Researcher: A tyrosine lies among hydrophobic strand residues at this site on the target, a phage baseplate plug family protein from Serratia fonticola. The binder is a nanobody, numbered sequentially rather than by an antibody scheme.

Target: MNIREIPLTPVNQQFTISLGEKVVNMRILWRDAAGWVLDLTDETGGMLAAGLPLVPGANLLGQFRHLGINGMLVIASDVVAEEYPTQNNLGISSHLYFVEV

Starting nanobody: QVQLVESGGGLVQPGGSLRLSCAASGSISSIMLVGWYRQAPGEQRESVASMWNSGLQVYADSVKGRFTISRDNAKNTVALQMNSLKPEDTAVYYCHARKYYRGEEYHYWGQGTQVTVSS

Computed backbone of the complex, before any changes:
């Protein structure tokens, strides 16, 4: 099992990343009441997963096993009082990890 | 900064059980990620179980259903209950923590405890 951080900043962002064997485009947007939201597209721009809220306590990809991504996306905070990602803490005290099982 | 001390390793027969314990300096509830790694002779060190401060637990496929990670905040410890042990579980087991300090992620390791599964 391998656990690596995906570095983020507290801004809307989009980048290409390898999640296990699969290369994806990751888009992270602030959606006001919904908070930070994650979209994944393939290398051709085809939608893989959309509207995944960045929340702690579960694998963000839990409903997307069919995508062929051999791993988990996990949000965690290094400050107990700041459990959820906010506009002020994303990539600072709130961190995204890829866990290969 | 964070000191980790393992205990509970030993020799056990196949199918047996062991409980490893890791005492941490400071509160383990404030550590983002704690867990257990193992290293067999001639192999790379691998994560076998993790406990996230959200309460999420993640296990390697090779130990799922046999190993259970738990946290005891009163004793400030992390434990690994290892059941149905197999010879391939023979390794040095390390307690591990990830914590941010001044904006940087740090990795902390215990000294390791030997687990030997043999007849």
């Amino acid at each position: 099992m391998n656990i690596r951080e995906i570095p983020l900043t507290p801004v809307n962002q989009q980048f290409t990343i390898s999640l296990g064997e699969k290369v994806v485009n990751m888009r992270i947007l602030w959606r006001d009441a919904a908070g930070w939201v994650l979209d994944l597209t393939d290398e051709t721009g085809g939608m893989l997963a959309a509207g995944l809220p960045l929340v702690p306590g579960a694998n963000l990809l839990g409903q997307f096993r069919h995508l062929g991504i051999n791993g988990m996306l996990v949000i965690a905070s290094d400050v107990v009082a700041e459990e959820y990602p906010t506009q002020n803490n994303l990539g600072i005290s709130s961190h995204l990890y890829f866990v290969e099982v | 900064q964070v000191q980790l001390v393992e205990s509970g390793g030993g020799l056990v027969q196949p199918g047996g059980s062991l409980r490893l314990s890791c005492a941490a300096s400071g509160s383990i509830s404030s550590i983002m990620l704690v867990g257990w790694y193992r290293q067999a002779p001639g192999e790379q060190r691998e994560s076998v179980a993790s406990m996230w401060n959200s309460g999420l637990q993640v296990y390697a496929d090779s130990v799922k259903g046999r190993f259970t990670i738990s946290r005891d905040n009163a004793k400030n410890t992390v434990a690994l209950q290892m059941n149905s042990l197999k010879p391939e579980d023979t390794a040095v087991y390390y307690c591990h923590a990830r914590k941010y300090y001044r904006g940087e992620e740090y990795h902390y390791w215990g000294q390791g405890t030997q687990v030997t599964v043999s007849s």

Modeller: All the structures and binding effects here are computed predictions, not laboratory measurements.

Researcher: In the starting nanobody, Ser29 in CDR1 grazes target Val80, while Tyr100 in CDR3 hydrogen-bonds to target Glu5 and rests against Asp78 and His95. What does S29P/Y100F do?

Modeller: It is predicted to be harmful. The pose shifts, Phe100 meets target Tyr97, and the binder loses packing and a hydrogen bond at target Ile3. The missing hydroxyl may matter, though so may the proline.

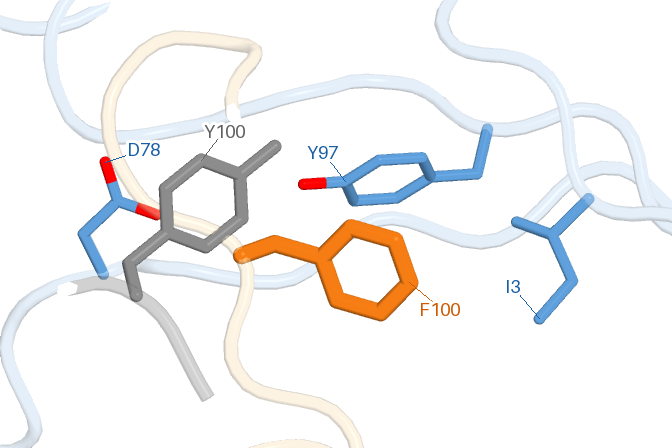
Y100F near target Ile3, Asp78 and Tyr97, with the old binder overlaid on the new pose, the old side chain gray, the new orange and target residues blue. Dashes in these pictures mark polar contacts in a single prediction; the text goes by what most predictions agree on, which may be fewer bonds.

Researcher: And L33A/Y59R? Binder Leu33 touches target Ile3, and Tyr59 in CDR2 brushes target Met1 and Val101.

Modeller: That mutant is predicted to be very harmful. No reliable pose emerges, so contacts cannot explain why.

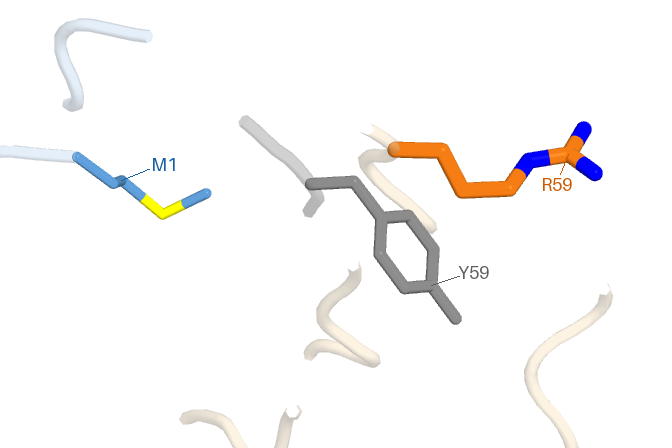
Y59R beside target Met1.

Researcher: L33Q/L56I changes that leucine along with binder Leu56, which covers target Gly57, Ala58 and Val74.

Modeller: The prediction is harmful. Ile56 keeps those contacts, but Gln33 scarcely reaches target Ile3, whose backbone loses its hydrogen bond from binder Arg98. A polar amide probably suits that hydrophobic neighbour poorly.

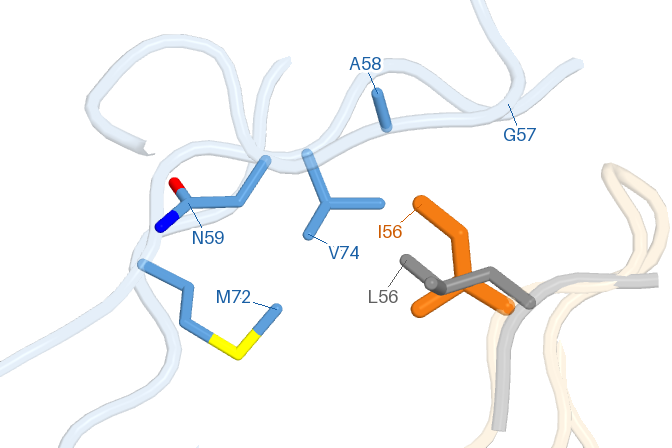
L56I with target Gly57, Ala58 and Val74.

Researcher: What about M32I/Y101V? Binder Met32 lies against target Ala76, Ser77 and Tyr97, while binder Tyr101 has no lasting contact.

Modeller: The pair is predicted to be very helpful and gives the current lead. Ile32 meets target Ala76, Asp78 and Tyr97, while Val101 stays free. New hydrogen bonds join binder Ser30 to the target's Asp78 backbone and binder Tyr100 to target Tyr97. The stiffer, branched isoleucine may seat the loops better, although neither substitution is isolated.

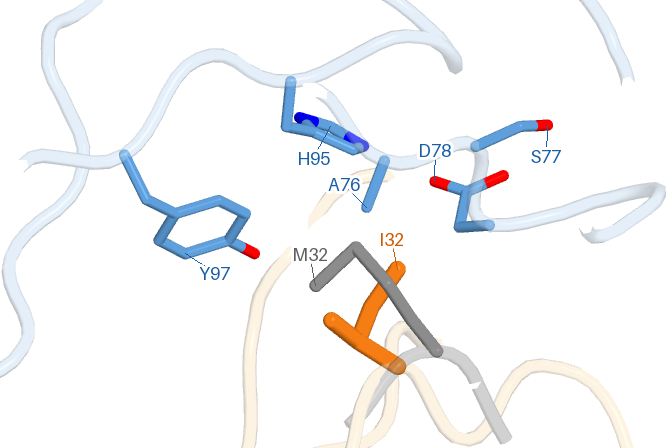
M32I among target Ala76, Ser77, Asp78 and Tyr97.

Researcher: On that lead, L33W/R98W replaces two binder residues touching target Ile3, including the arginine bonded to its backbone.

Modeller: This is predicted to be very harmful, with no dependable pose. Two indole rings may crowd that spot.

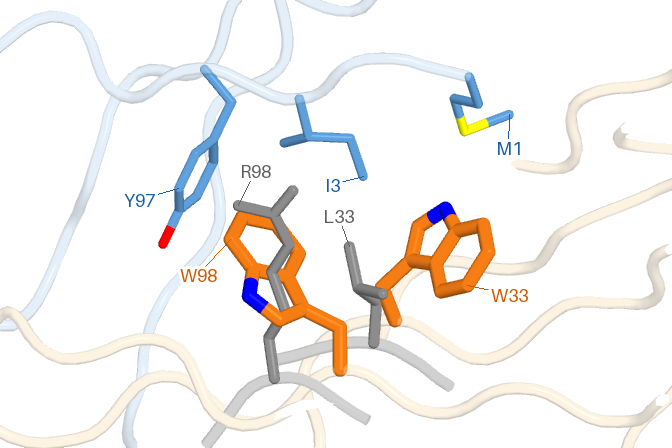
L33W/R98W near target Met1, Ile3 and Tyr97.

Researcher: How does S30A/L33Y fare, given the serine's bond to target Asp78 and the leucine's contact with target Ile3?

Modeller: It comes out as very harmful in the prediction. Both positions still touch their partners, but alanine has no hydroxyl for the hydrogen bond. That loss or the tyrosine's bulk could be responsible.

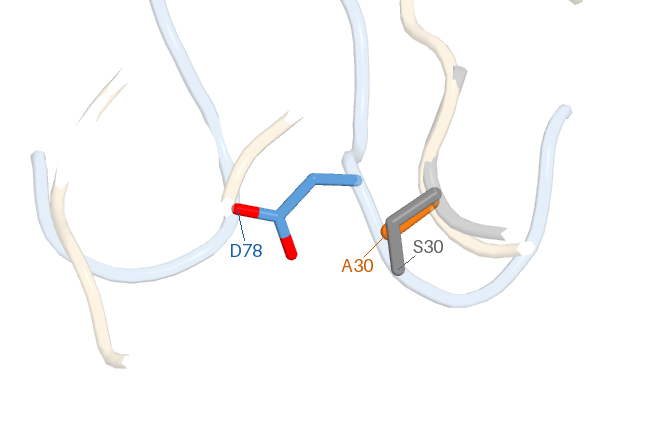
S30A beside target Asp78.

Researcher: Take I32Y/Y100M. The isoleucine contacts target Ala76, Asp78 and Tyr97, and the tyrosine now hydrogen-bonds to target Glu5, His95 and Tyr97.

Modeller: A very harmful effect is predicted. Tyr32 retains only target Tyr97, and Met100 packs without those hydrogen bonds. The likely costs are an oversized ring at 32 and lost polarity at 100.

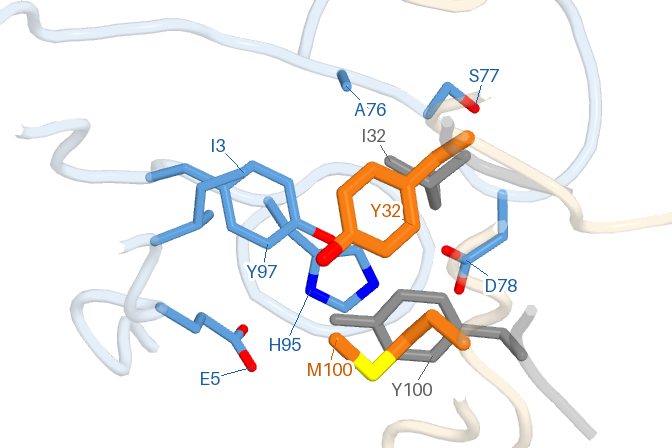
I32Y/Y100M with target Glu5, Ala76, Asp78, His95 and Tyr97.

Researcher: S54V/Y59L alters two light CDR2 contacts, Ser54 with target Gly57 and Ala81, and Tyr59 with target Met1 and Val101.

Modeller: Together they are predicted to be very harmful. The pose becomes uncertain, which such faint contacts do not explain.

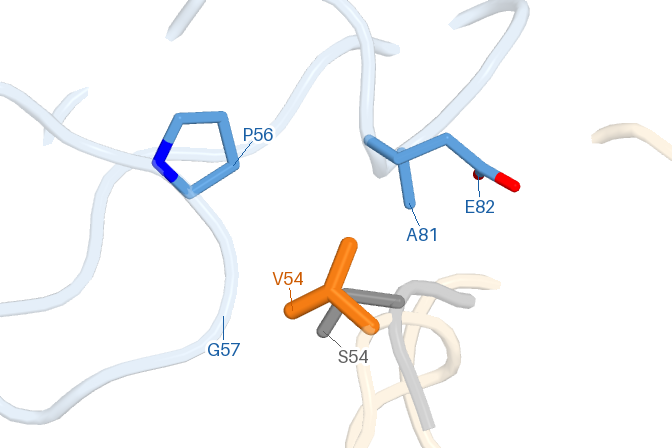
S54V near target Gly57 and Ala81.

Researcher: And Y59L/R98Y, changing the same peripheral tyrosine and the arginine bonded to target Ile3?

Modeller: That too is predicted to be very harmful. Tyr98 leans on target Ile3 and Tyr97 without the backbone bond. Binder Ser30 also loses its bond, and Ile32 leaves target Ala76 and Tyr97, suggesting a disturbance that reaches CDR1.

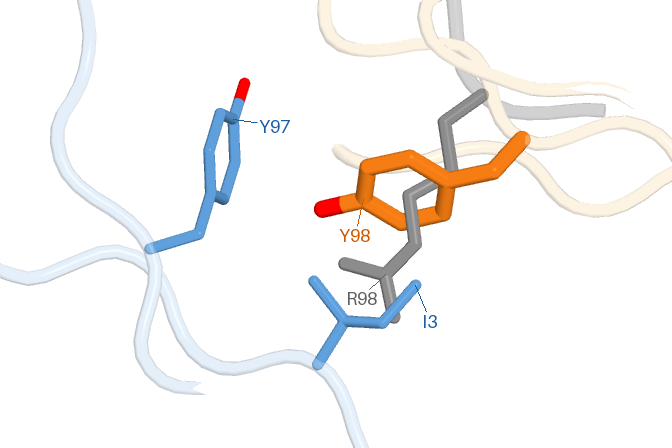
R98Y with target Ile3 and Tyr97.

Researcher: S54R/Y100N replaces the serine near target Gly57 and the tyrosine linking target Glu5, His95 and Tyr97.

Modeller: The predicted effect is very harmful. Arg54 reaches target Pro56 and bonds to the backbone of Val80 and Glu82, but Asn100 keeps only the bond to target Tyr97. Asparagine is probably too short to span the same partners.

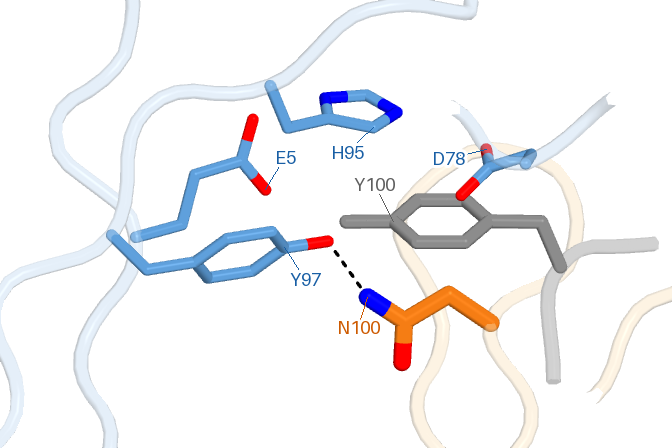
Y100N among target Glu5, Asp78, His95 and Tyr97.

Researcher: What happens with L33F/R98P, at the two positions against target Ile3?

Modeller: It is predicted to be harmful. Phe33 touches target Ile3 and Tyr97, but Pro98 makes no stable contact. Proline cannot donate the arginine's hydrogen bond, which plausibly contributes.

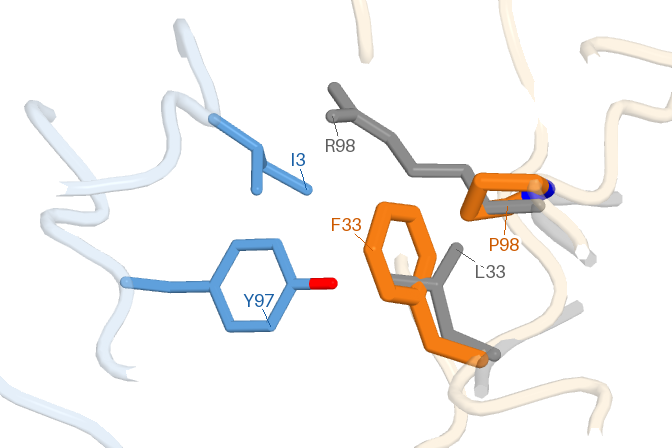
L33F/R98P near target Ile3 and Tyr97.

Researcher: Consider W52F/S54T in CDR2. Trp52 spans target Ile3, Val74, Ala76, Tyr97 and Val99, while Ser54 skims target Gly57 and Ala81.

Modeller: This mutant is predicted to be helpful and becomes the current lead. Phe52 keeps target Val74, Tyr97 and Val99, and Thr54 settles against target Gly57. Binder Ile32 gains target Ser77 and His95, and binder Val58 gains target Val99. The smaller ring may let its neighbours approach, and threonine's methyl may add packing, but their shares cannot be separated here.

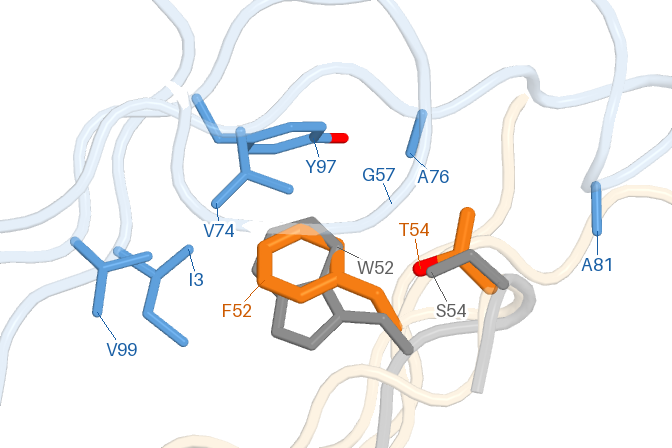
W52F/S54T with target Gly57, Val74, Tyr97 and Val99.

Researcher: Y59F/Y100L removes two binder tyrosines, one grazing target Met1 and Val101, the other bonded to target Glu5, His95 and Tyr97.

Modeller: Removing them is predicted to be very harmful. Phe59 grazes the same residues, while Leu100 touches target Asp78 and His95 without hydrogen bonds. Their loss seems the likelier cause.

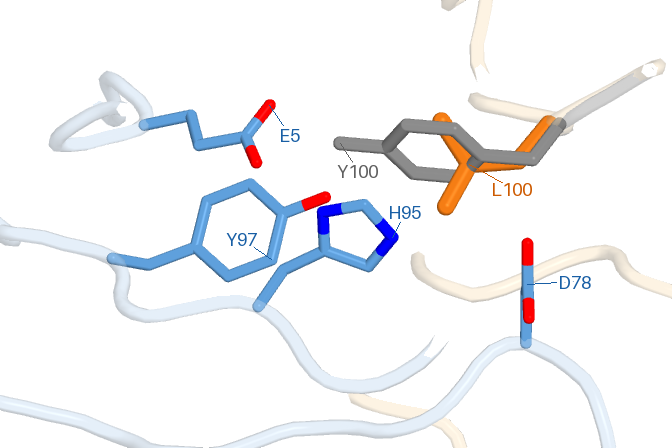
Y100L among target Glu5, Asp78, His95 and Tyr97.

Researcher: What of T54S/Y106E? The threonine rests on target Gly57, and binder Tyr106 has no steady partner.

Modeller: It is predicted to be harmless, with essentially no change, so the current lead stays. Ser54 touches the target only lightly, and Glu106 remains free. This suggests that Phe52 mattered more than Thr54 in the earlier gain.

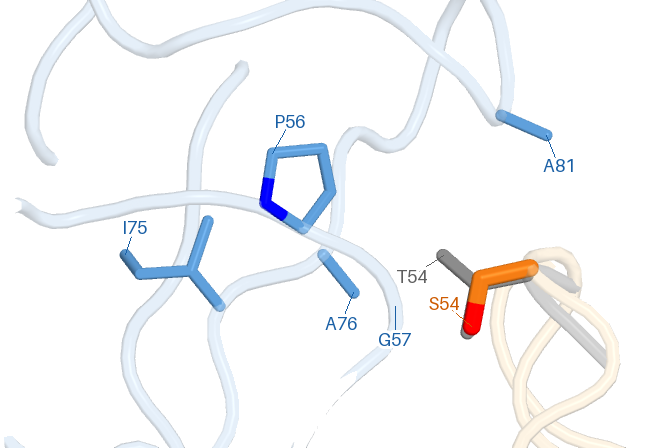
T54S near target Gly57 and Ala81.

Researcher: Y100W/E105M replaces the triply hydrogen-bonded tyrosine and binder Glu105, which bonds to target Tyr97 but sits near the like-charged target Glu5.

Modeller: The combination is predicted to be very harmful. Trp100 touches only target Asp78, Met105 meets target His95, and binder Ser30 loses its hold on Asp78. The lost hydrogen bonds apparently outweigh any relief from repulsion.

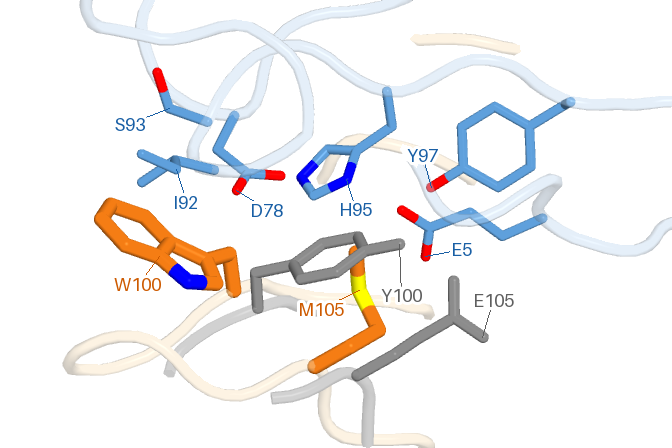
Y100W/E105M with target Glu5, Asp78, His95 and Tyr97.

Researcher: And F52Y/L56N? Both old residues contact target Val74, and the phenylalanine also meets target Tyr97 and Val99.

Modeller: Very harmful is the prediction, and no trustworthy pose results. Polar groups may be unwelcome on this hydrophobic patch.

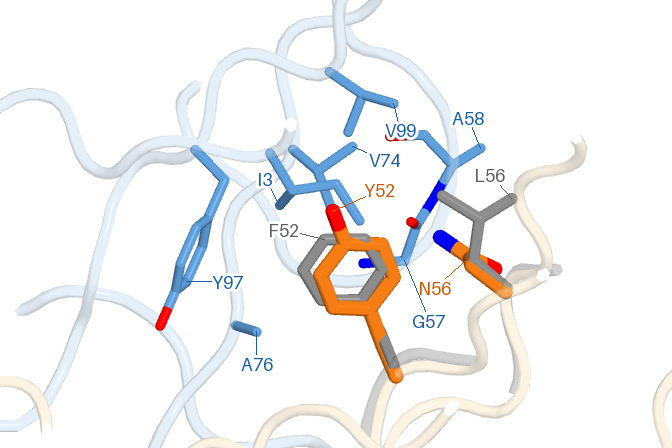
F52Y/L56N laid onto the earlier design's pose, near target Val74, Tyr97 and Val99.

Researcher: I32V/Y100K shortens the isoleucine touching target Ala76, Ser77, Asp78, His95 and Tyr97, and replaces the tyrosine bonded to target Glu5, His95 and Tyr97.

Modeller: It is predicted to be harmful. Lys100 forms a salt bridge with target Glu5, but Val32 keeps only target Ala76 and Tyr97, and binder Ser30 and Glu105 lose their hydrogen bonds. One charge pair probably cannot repay those losses.

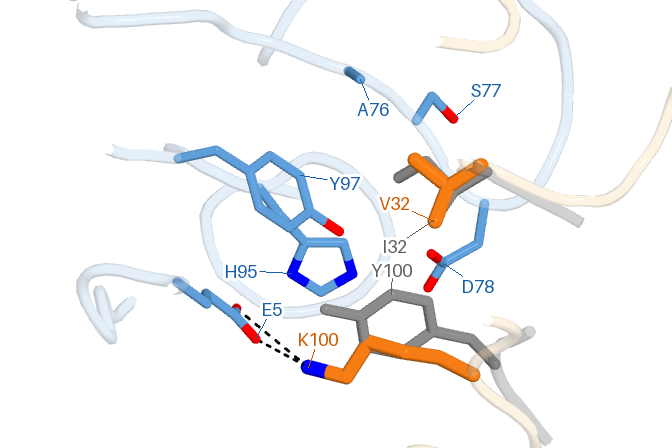
I32V/Y100K with target Glu5, Ala76, Asp78 and Tyr97.

Researcher: Which design is best overall?

Modeller: The one carrying M32I/W52F/S54T/Y101V, predicted to be far better than the start, with a confidently modelled interface.

Its sequence is: QVQLVESGGGLVQPGGSLRLSCAASGSISSIILVGWYRQAPGEQRESVASMFNTGLQVYADSVKGRFTISRDNAKNTVALQMNSLKPEDTAVYYCHARKYVRGEEYHYWGQGTQVTVSS

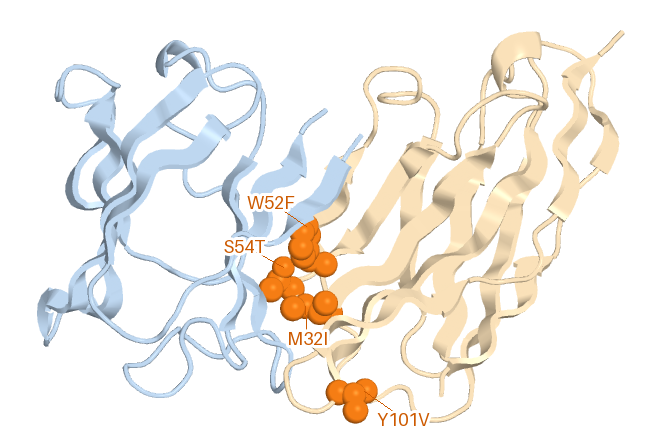
The whole final complex, with the target pale blue, the binder pale orange and side chains differing from the start as orange spheres.

Researcher: So what does this target want from a binder?

Modeller: The predictions favor closely fitted hydrophobic packing around target Tyr97, Val74 and Val99. On the binder, that means branched Ile32 and the plain aromatic ring of Phe52, supported by Leu56 and Val58, with Leu33 against target Ile3.

They also favor hydrogen bonds around that patch. Binder Ser30, Asn53 and Arg98 engage the target backbone at Asp78, Ser77 and Ile3 respectively, while binder Tyr100 links target Glu5, His95 and Tyr97. Binder position 54 accepts serine or threonine, and positions 101 and 106 appear tolerant.

They disfavor replacing binder Leu33, Arg98 or Tyr100, or making positions 52 and 56 more polar. Every mutant changing binder Tyr59 also fares badly, despite its faint contacts. Because the substitutions come in pairs, each single-position preference remains an inference.